Researcher: The target is the histidine-containing phosphotransfer protein from Asparagus officinalis.

Target sequence: MESASLKAELEANLEYMIEEKLVNECYLDVGSLQSPACSNIFDQSLSDAYEESVELMNKLNELFSNNADLDYPEIEDAASKLHMCMARIGSEKMSHAATVLRHFAWLSNKERCLNAFAEVRQKYNTLQSDLERVVELFDLIMKAEAEGK

Starting binder: SVATAIAKLALYALLFFFLMRKGRKEAPNYLFSLMAGDEGEEEEDEDEDDDQIQRRFSRAMQIASRRVEREAAAS

Folding the sequences together gives this model.
């Protein structure tokens, strides 16, 4: 596939992700991006937040897996932490879904918690899938350019 | 818009994390060209280690941030 077509798909996916999934102000402002700390952006902040979100999704899957009775305090705690991780990453859709789950866990509402968690899972799977496709597109572009295509 | 431009910078940082974990070693080079454009063009070194790639990302982010700041000031 020609690199020009791959680049066009990548740019469309990035715009889609900004408009649909990451279209909220990041906690980073322009001033903090130009600070000496920004020259070390790969230091652990975003990496830590993402890795914690994986652990929190695993914990939530366990909390919802075998229930006649939901552990509402534990669900509320995990949902609150997930909200903070997703807000730090800049995923408004995940942050909102986690807040809804937290709210219904606080109310001890089983049916609404089940529905809210289904939404959390769907949004998280979509985020992961979109990120994986974008990484694949970066790989394919560099491969095509190395082959002269 | 400035808010969209800031969101884009945050997305680039997240993508860099994923590219370093899952992508091919040369995949970040295209990300750097998106971030920095012509201002950040550097010749690629086939033998770059992860620390050198990290420094290139930091430079690309500084360039992209200055561009957003100029755009905000001009609007």
């Amino acid at each position: 596939m020609e690199s020009a077509s791959l680049k066009a798909e990548l740019e469309a996916n990035l715009e889609y992700m900004i408009e649909e999934k990451l279209v909220n102000e990041c906690y980073l402002d322009v001033g903090s991006l130009q600070s000496p700390a920004c020259s070390n952006i790969f230091d652990q902040s975003l990496s830590d937040a993402y890795e914690e979100s994986v652990e929190l999704m695993n914990k939530l899957n366990e909390l919802f897996s075998n229930n006649a009775d939901l552990d509402y305090p534990e669900i509320e705690d995990a949902a609150s932490k997930l909200h903070m991780c997703m807000a730090r990453i800049g995923s408004e859709k995940m942050s909102h879904a986690a807040t809804v789950l937290r709210h219904f866990a606080w109310l001890s509402n089983k049916e609404r918690c089940l529905n809210a968690f289904a939404e959390v899972r769907q949004k998280y799977n979509t985020l992961q899938s979109d990120l994986e496709r974008v990484v694949e597109l970066f790989d394919l572009i560099m491969k095509a350019e190395a082959e002269g295509k | 818009s400035v808010a969209t431009a800031i969101a884009k910078l945050a997305l680039y940082a997240l993508l860099f994390f994923f590219l370093m974990r899952k992508g091919r070693k040369e995949a970040p080079n295209y990300l750097f060209s998106l971030m920095a454009g012509d201002e950040g063009e550097e010749e690629e070194d086939e033998d770059e280690d992860d620390d050198q790639i990290q420094r290139r990302f930091s430079r690309a982010m500084q360039i992209a941030s200055r561009r957003v700041e100029r755009e905000a000031a001009a609007s």

Modeller: Every structure and binding change here is a computed prediction, not an observation.

Researcher: Does a binder carrying L11A, A27S, M61E and E69Y bind less well than the starting design?

Modeller: Yes, far less well in the prediction, with no reliable pose. Binder Leu11 normally rests against target Leu14, Met17 and Ile18, and binder Ala27 against target Phe138 and Asp139. Shortening the leucine may leave a hydrophobic gap, though the other changes could contribute.

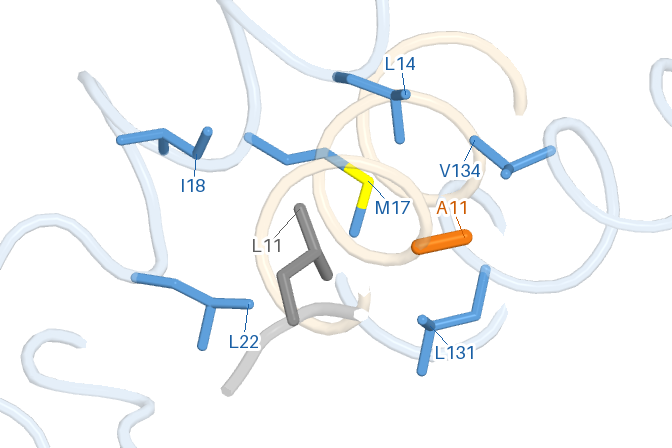
L11A overlaid on the earlier pose near target Leu14, Met17 and Ile18, with the old side chain gray, the new one orange and target residues blue. The close-ups each come from a single predicted structure, whose polar contacts are dashed; some don't hold up in repeat predictions, and the text doesn't count them.

Researcher: So if I introduce S65Q, does binding go down?

Modeller: Yes, predicted binding drops. In the binder's third helix, serine only grazes the target, whereas glutamine reaches target Leu33. However, binder Ala27 leaves target Phe138, and binder Arg24 trades its backbone hydrogen bond to target Asp139 for a salt bridge. Those distant shifts may outweigh the gain.

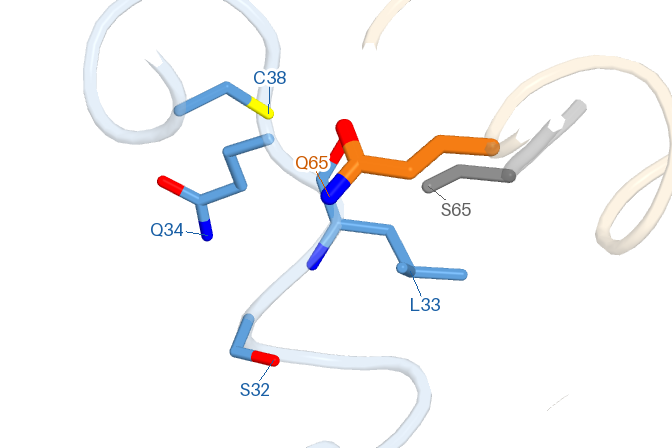
S65Q beside target Leu33 and Gln34.

Researcher: F16W would impair recognition of the target. True?

Modeller: True, as modelled. Phe16, in the binder's first helix, sits against target Phe42, while tryptophan merely brushes target Asp43. The salt bridge from binder Arg21 to target Glu51 also goes. The larger ring probably fits poorly.

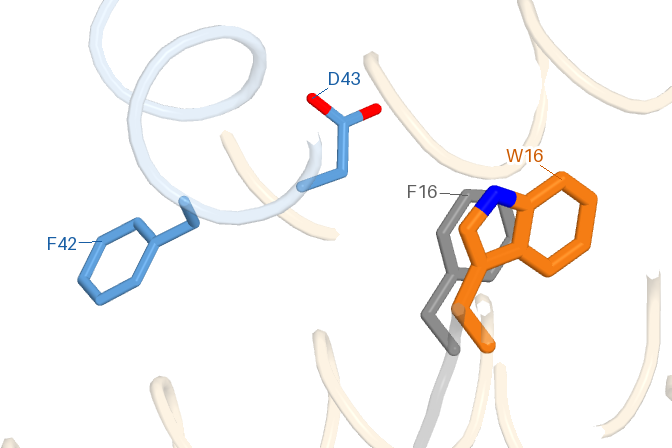
F16W near target Phe42 and Asp43.

Researcher: Briefly, how does K8D with R66E fare against the incumbent?

Modeller: Far worse, with no dependable pose predicted. Binder Lys8 lies on target Ile18, while binder Arg66 has no lasting contact. Aspartate lacks lysine's long carbon stretch and brings negative charge near target Glu15, a plausible but unisolated cause.

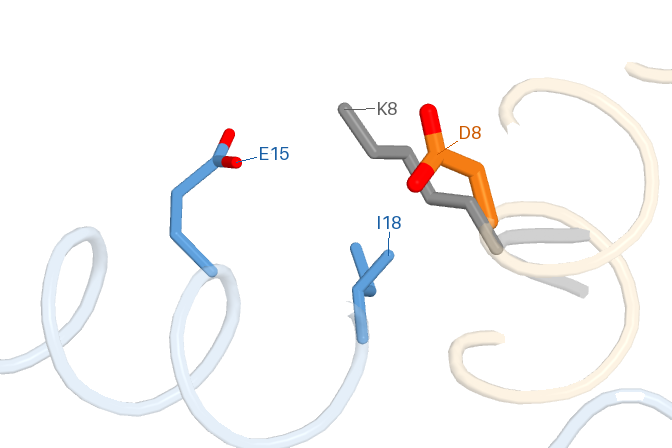
K8D near target Glu15 and Ile18.

Researcher: In deciding what to keep, should we expect K8A with Y30R to bind worse?

Modeller: Yes, far worse, and the modelled placement is uncertain. Tyr30, in the binder's second helix, nestles among target Lys7, Leu10, Phe138, Ile141 and Met142. Arginine seems ill suited to that mostly oily patch, and alanine at binder position 8 offers target Ile18 little.

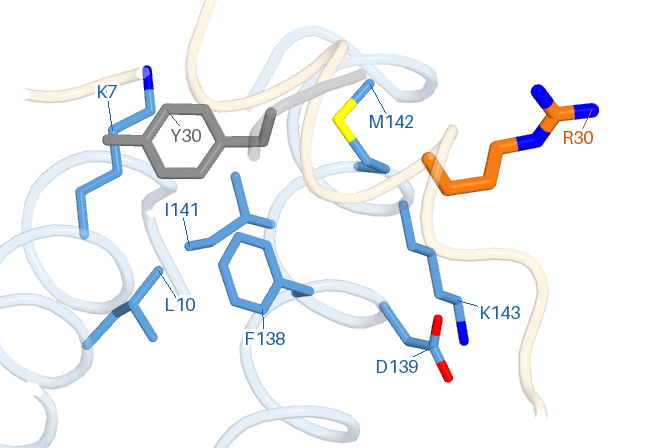
Y30R overlaid on the earlier pose near target Leu10, Phe138, Ile141 and Met142.

Researcher: Does the variant with A13F, L14I, F18V and F57V bind less well?

Modeller: Yes, it is predicted to be far weaker, without a settled pose. Binder Leu14 and Phe18 normally share target Leu131, and binder Phe57 meets target Ile41. Reshaping them may spoil the packing, while phenylalanine at binder position 13 could crowd target Leu46.

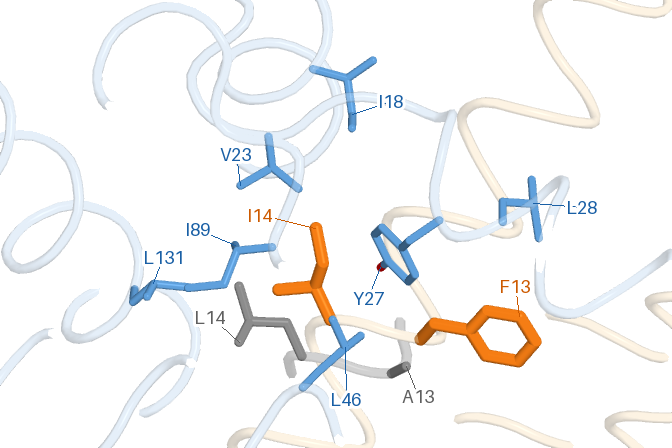
L14I and A13F near target Leu46, Ile89 and Leu131.

Researcher: If I introduce F17D, F18V, E26I and Q54L, does binding fall?

Modeller: Yes, computed binding falls. Binder Asp17 hydrogen-bonds to target Ser47, and binder Val18 touches target Val135, but the former rings' contacts with target Phe42, Tyr50 and Leu131 vanish. Binder Ile26 keeps target Met142, and binder Leu54 reaches target Ser39. The new contacts apparently fail to compensate.

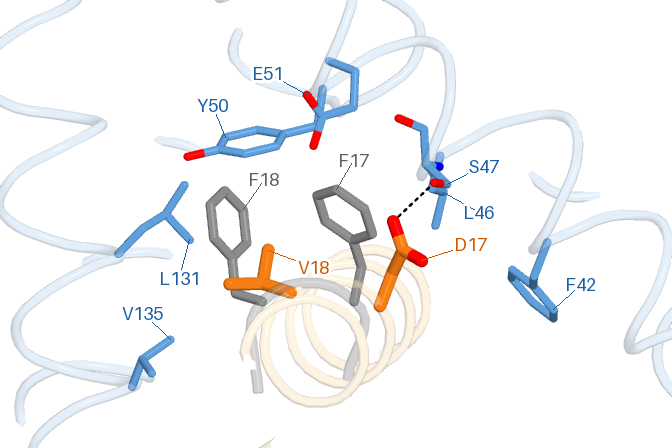
F17D and F18V near target Ser47, Tyr50 and Val135.

Researcher: K22F with S65L would impair recognition. True?

Modeller: Not true; predicted recognition stays about steady, so the incumbent remains. Binder position 22 gives up its salt bridge to target Glu132 and only skims target Val135, while binder Leu65 makes no lasting contact. That bridge looks dispensable.

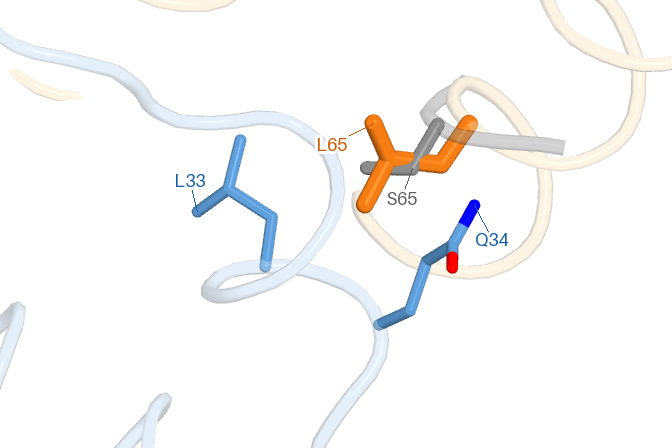
S65L near target Leu33 and Gln34.

Researcher: How does the combination of K8A, L14Y, F17L and F18L fare?

Modeller: Far worse in the prediction, which finds no trustworthy pose. All sit along the binder's first helix. Tyrosine may be too bulky where binder Leu14 meets target Ile89 and Leu131, but the neighbouring changes cloud that inference.

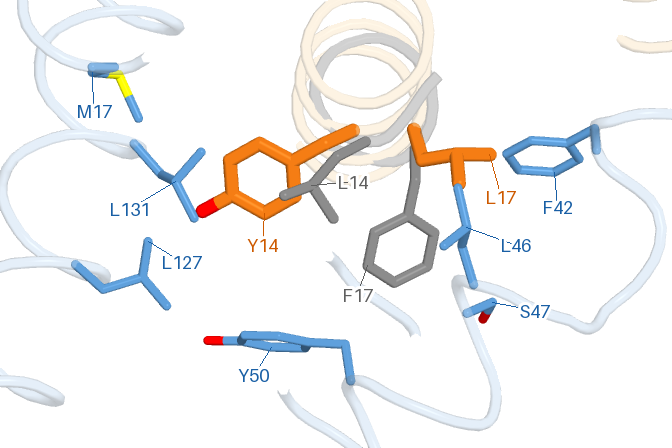
L14Y and F17L overlaid on the earlier pose near target Phe42, Tyr50 and Leu131.

Researcher: Should F17L, R24N, E26P and S58Q together bind worse?

Modeller: Yes, they are expected to bind far worse, with no clear placement. Binder Arg24, in a loop, normally holds target Asp139, and binder Glu26 touches target Met142. Asparagine and proline could disturb this turn into the second helix, although no single change is isolated.

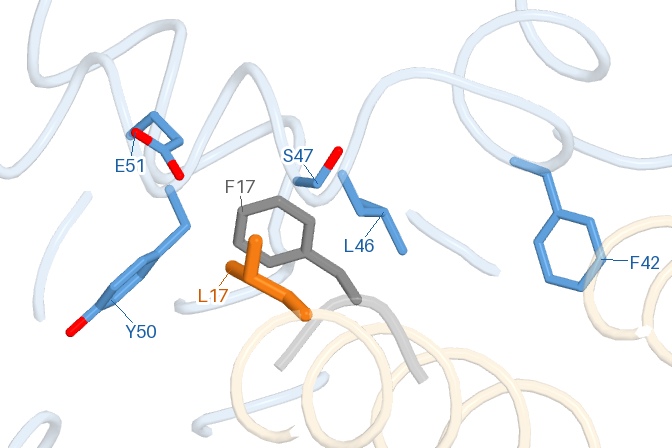
F17L near target Phe42, Ser47 and Tyr50.

Researcher: Does the variant with A13Q, F17A, F18H and S65Q bind less well?

Modeller: No, it is predicted to bind better and becomes the incumbent. The pose shifts. Where alanine only grazed target Leu46, binder Gln13 packs against it and hydrogen-bonds to target Ser47 and the Asp43 backbone. Binder His18 keeps the old ring's packing on target Tyr50 and Leu131, adding hydrogen bonds to Tyr50 and Glu132. Binder Ala17 still touches target Ser47 and Tyr50, and binder Gln65 now meets target Phe42.

These polar partners plausibly suit a partly polar surface, but the credit is shared. S65Q alone is unfavorable in the starting design, so context seems to matter.

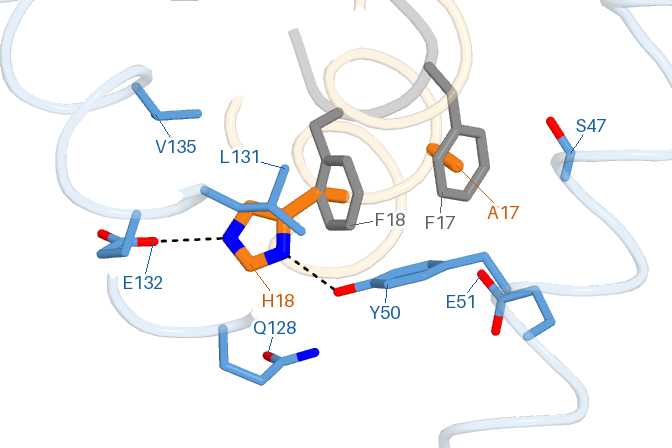
F18H and F17A near target Ser47, Tyr50, Leu131 and Glu132.

Researcher: If I add K8R and S33R, does binding go down?

Modeller: No, predicted binding rises, and both carry forward. Binder Arg8 preserves lysine's salt bridge to target Glu11 and adds packing on target Ile18. Binder position 33, previously without a stable partner, bridges to target Glu145, despite the like charge of nearby target Lys7. Either arginine could account for the gain.

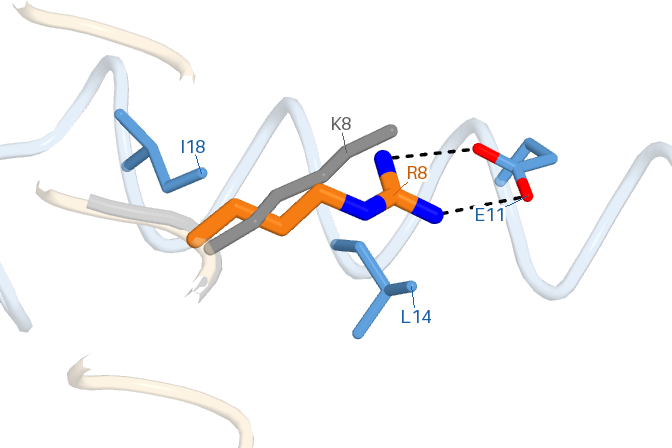
K8R beside target Glu11, Leu14 and Ile18.

Researcher: R21Y would impair recognition. True?

Modeller: Not true; modelled recognition is about level, and the incumbent stays. Binder Arg21 bridges to target Glu51 and touches target Val54. Tyrosine instead lies against both and target Tyr50, so packing seems to replace the charge pairing.

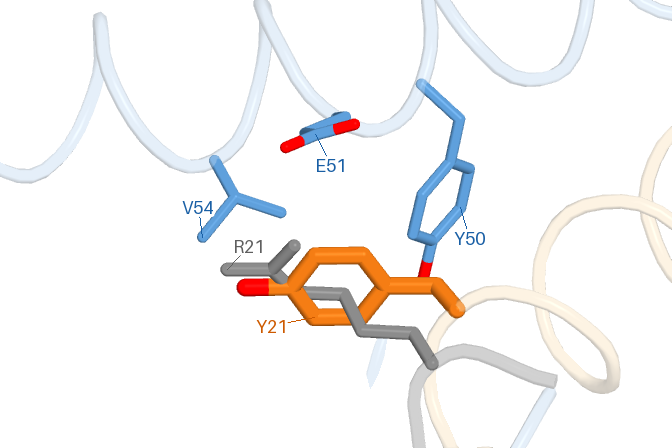
R21Y beside target Tyr50, Glu51 and Val54.

Researcher: How does Q13N with F57V fare?

Modeller: Far worse, with no credible pose computed. Binder Gln13 contacts target Phe42, Asp43 and Leu46, and asparagine may be too short to keep the hydrogen bond to the Asp43 backbone. Binder Phe57 hardly touches the target now, but replacing it could affect the binder's fold.

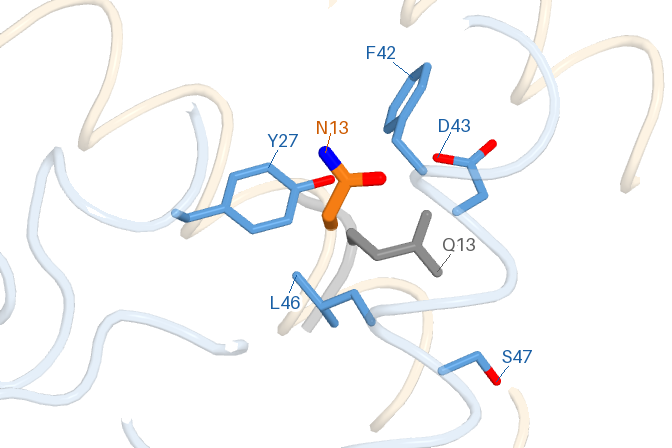
Q13N near target Phe42, Asp43 and Leu46.

Researcher: Should L11N, L31V, L34Y and E69M together bind worse?

Modeller: Yes, far worse by prediction. Binder Asn11 keeps target Met17 and reaches Lys21, but loses leucine's contacts with target Leu14, Ile18 and Val23. Binder Val31 and Tyr34 retain target Phe138, the tyrosine adding a hydrogen bond to target Glu11, while binder Met69 finds no stable partner. A polar residue in the oily patch is the likeliest cost.

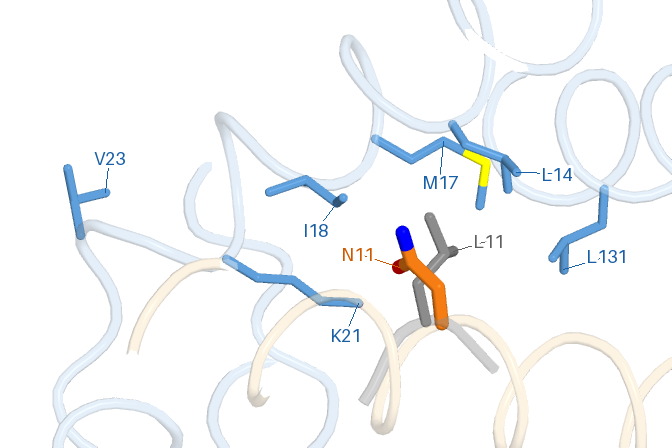
L11N near target Leu14, Met17, Ile18 and Lys21.

Researcher: Does the L19A variant bind less well?

Modeller: No, predicted binding improves, making it the incumbent. Alanine keeps target Val135 and relinquishes target Phe138. Meanwhile binder His18 packs against target Glu132, binder Ala27 gains a backbone hydrogen bond with target Asp139, and binder Asn29 reaches target Met142. Less bulk probably lets these neighbours settle closer.

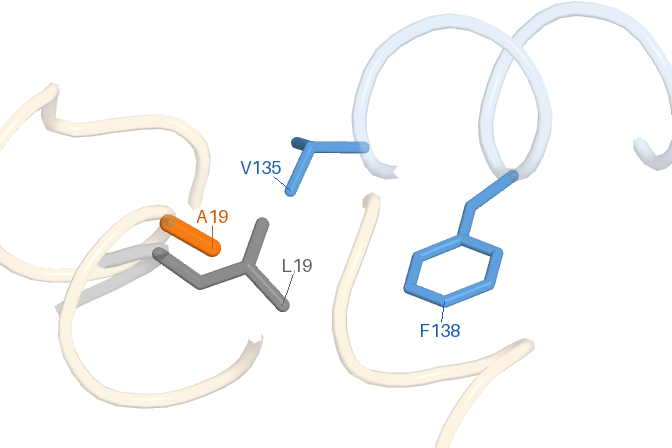
L19A beside target Val135 and Phe138.

Researcher: If I introduce A10M, L11V, L31F and E69D, does binding drop?

Modeller: Yes, computed binding drops steeply. Binder Met10 trades target Phe42 for Lys21, Ile41 and Leu46, and binder Val11 loses target Leu14. Binder Phe31 keeps target Phe138, but binder Asp69 leaves target Leu33, as does binder Ile6. The first helix may be seated less snugly.

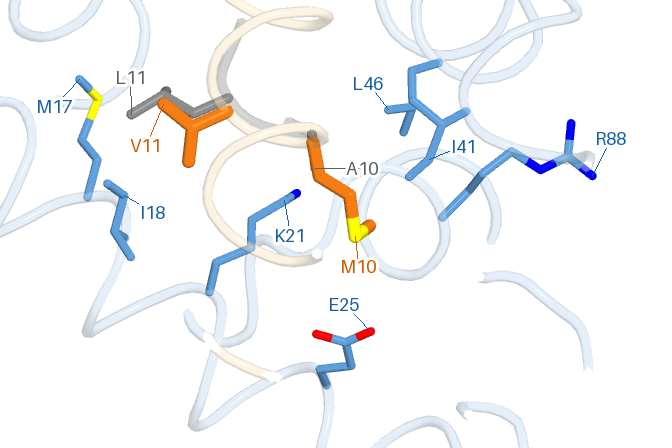
L11V and A10M near target Met17, Ile18, Lys21 and Leu46.

Researcher: Which design is best overall?

Modeller: The one carrying K8R, A13Q, F17A, F18H, L19A, S33R and S65Q. It is predicted to bind far better than the start, with a confidently modelled interface.

Final binder: SVATAIARLALYQLLFAHAMRKGRKEAPNYLFRLMAGDEGEEEEDEDEDDDQIQRRFSRAMQIAQRRVEREAAAS

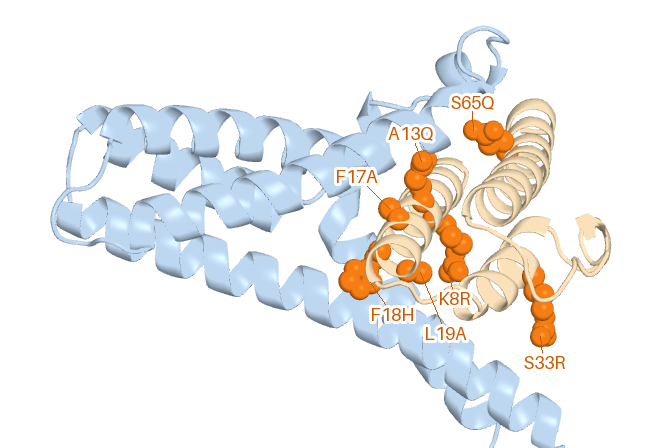
The final complex, with the target pale blue, the binder pale orange and side chains differing from the start as orange spheres.

Researcher: What does this target want from a binder?

Modeller: The predictions favor a hydrophobic core. Binder Leu11 covers target Leu14, Met17 and Ile18, binder Leu14 meets target Tyr50 and Ile89, and binder Tyr30, Leu31 and Leu34 gather around target Phe138.

Around that core, they favor polar reach from binder Gln13 and His18, small side chains at binder positions 17 and 19, and arginines at 8 and 33 facing target Glu11 and Glu145. Binder position 21 tolerates arginine or tyrosine.

They disfavor tryptophan at binder position 16 and, less certainly because those changes come in groups, a smaller or polar residue at 11, a shorter one at 13, an acid at 8 or arginine at 30.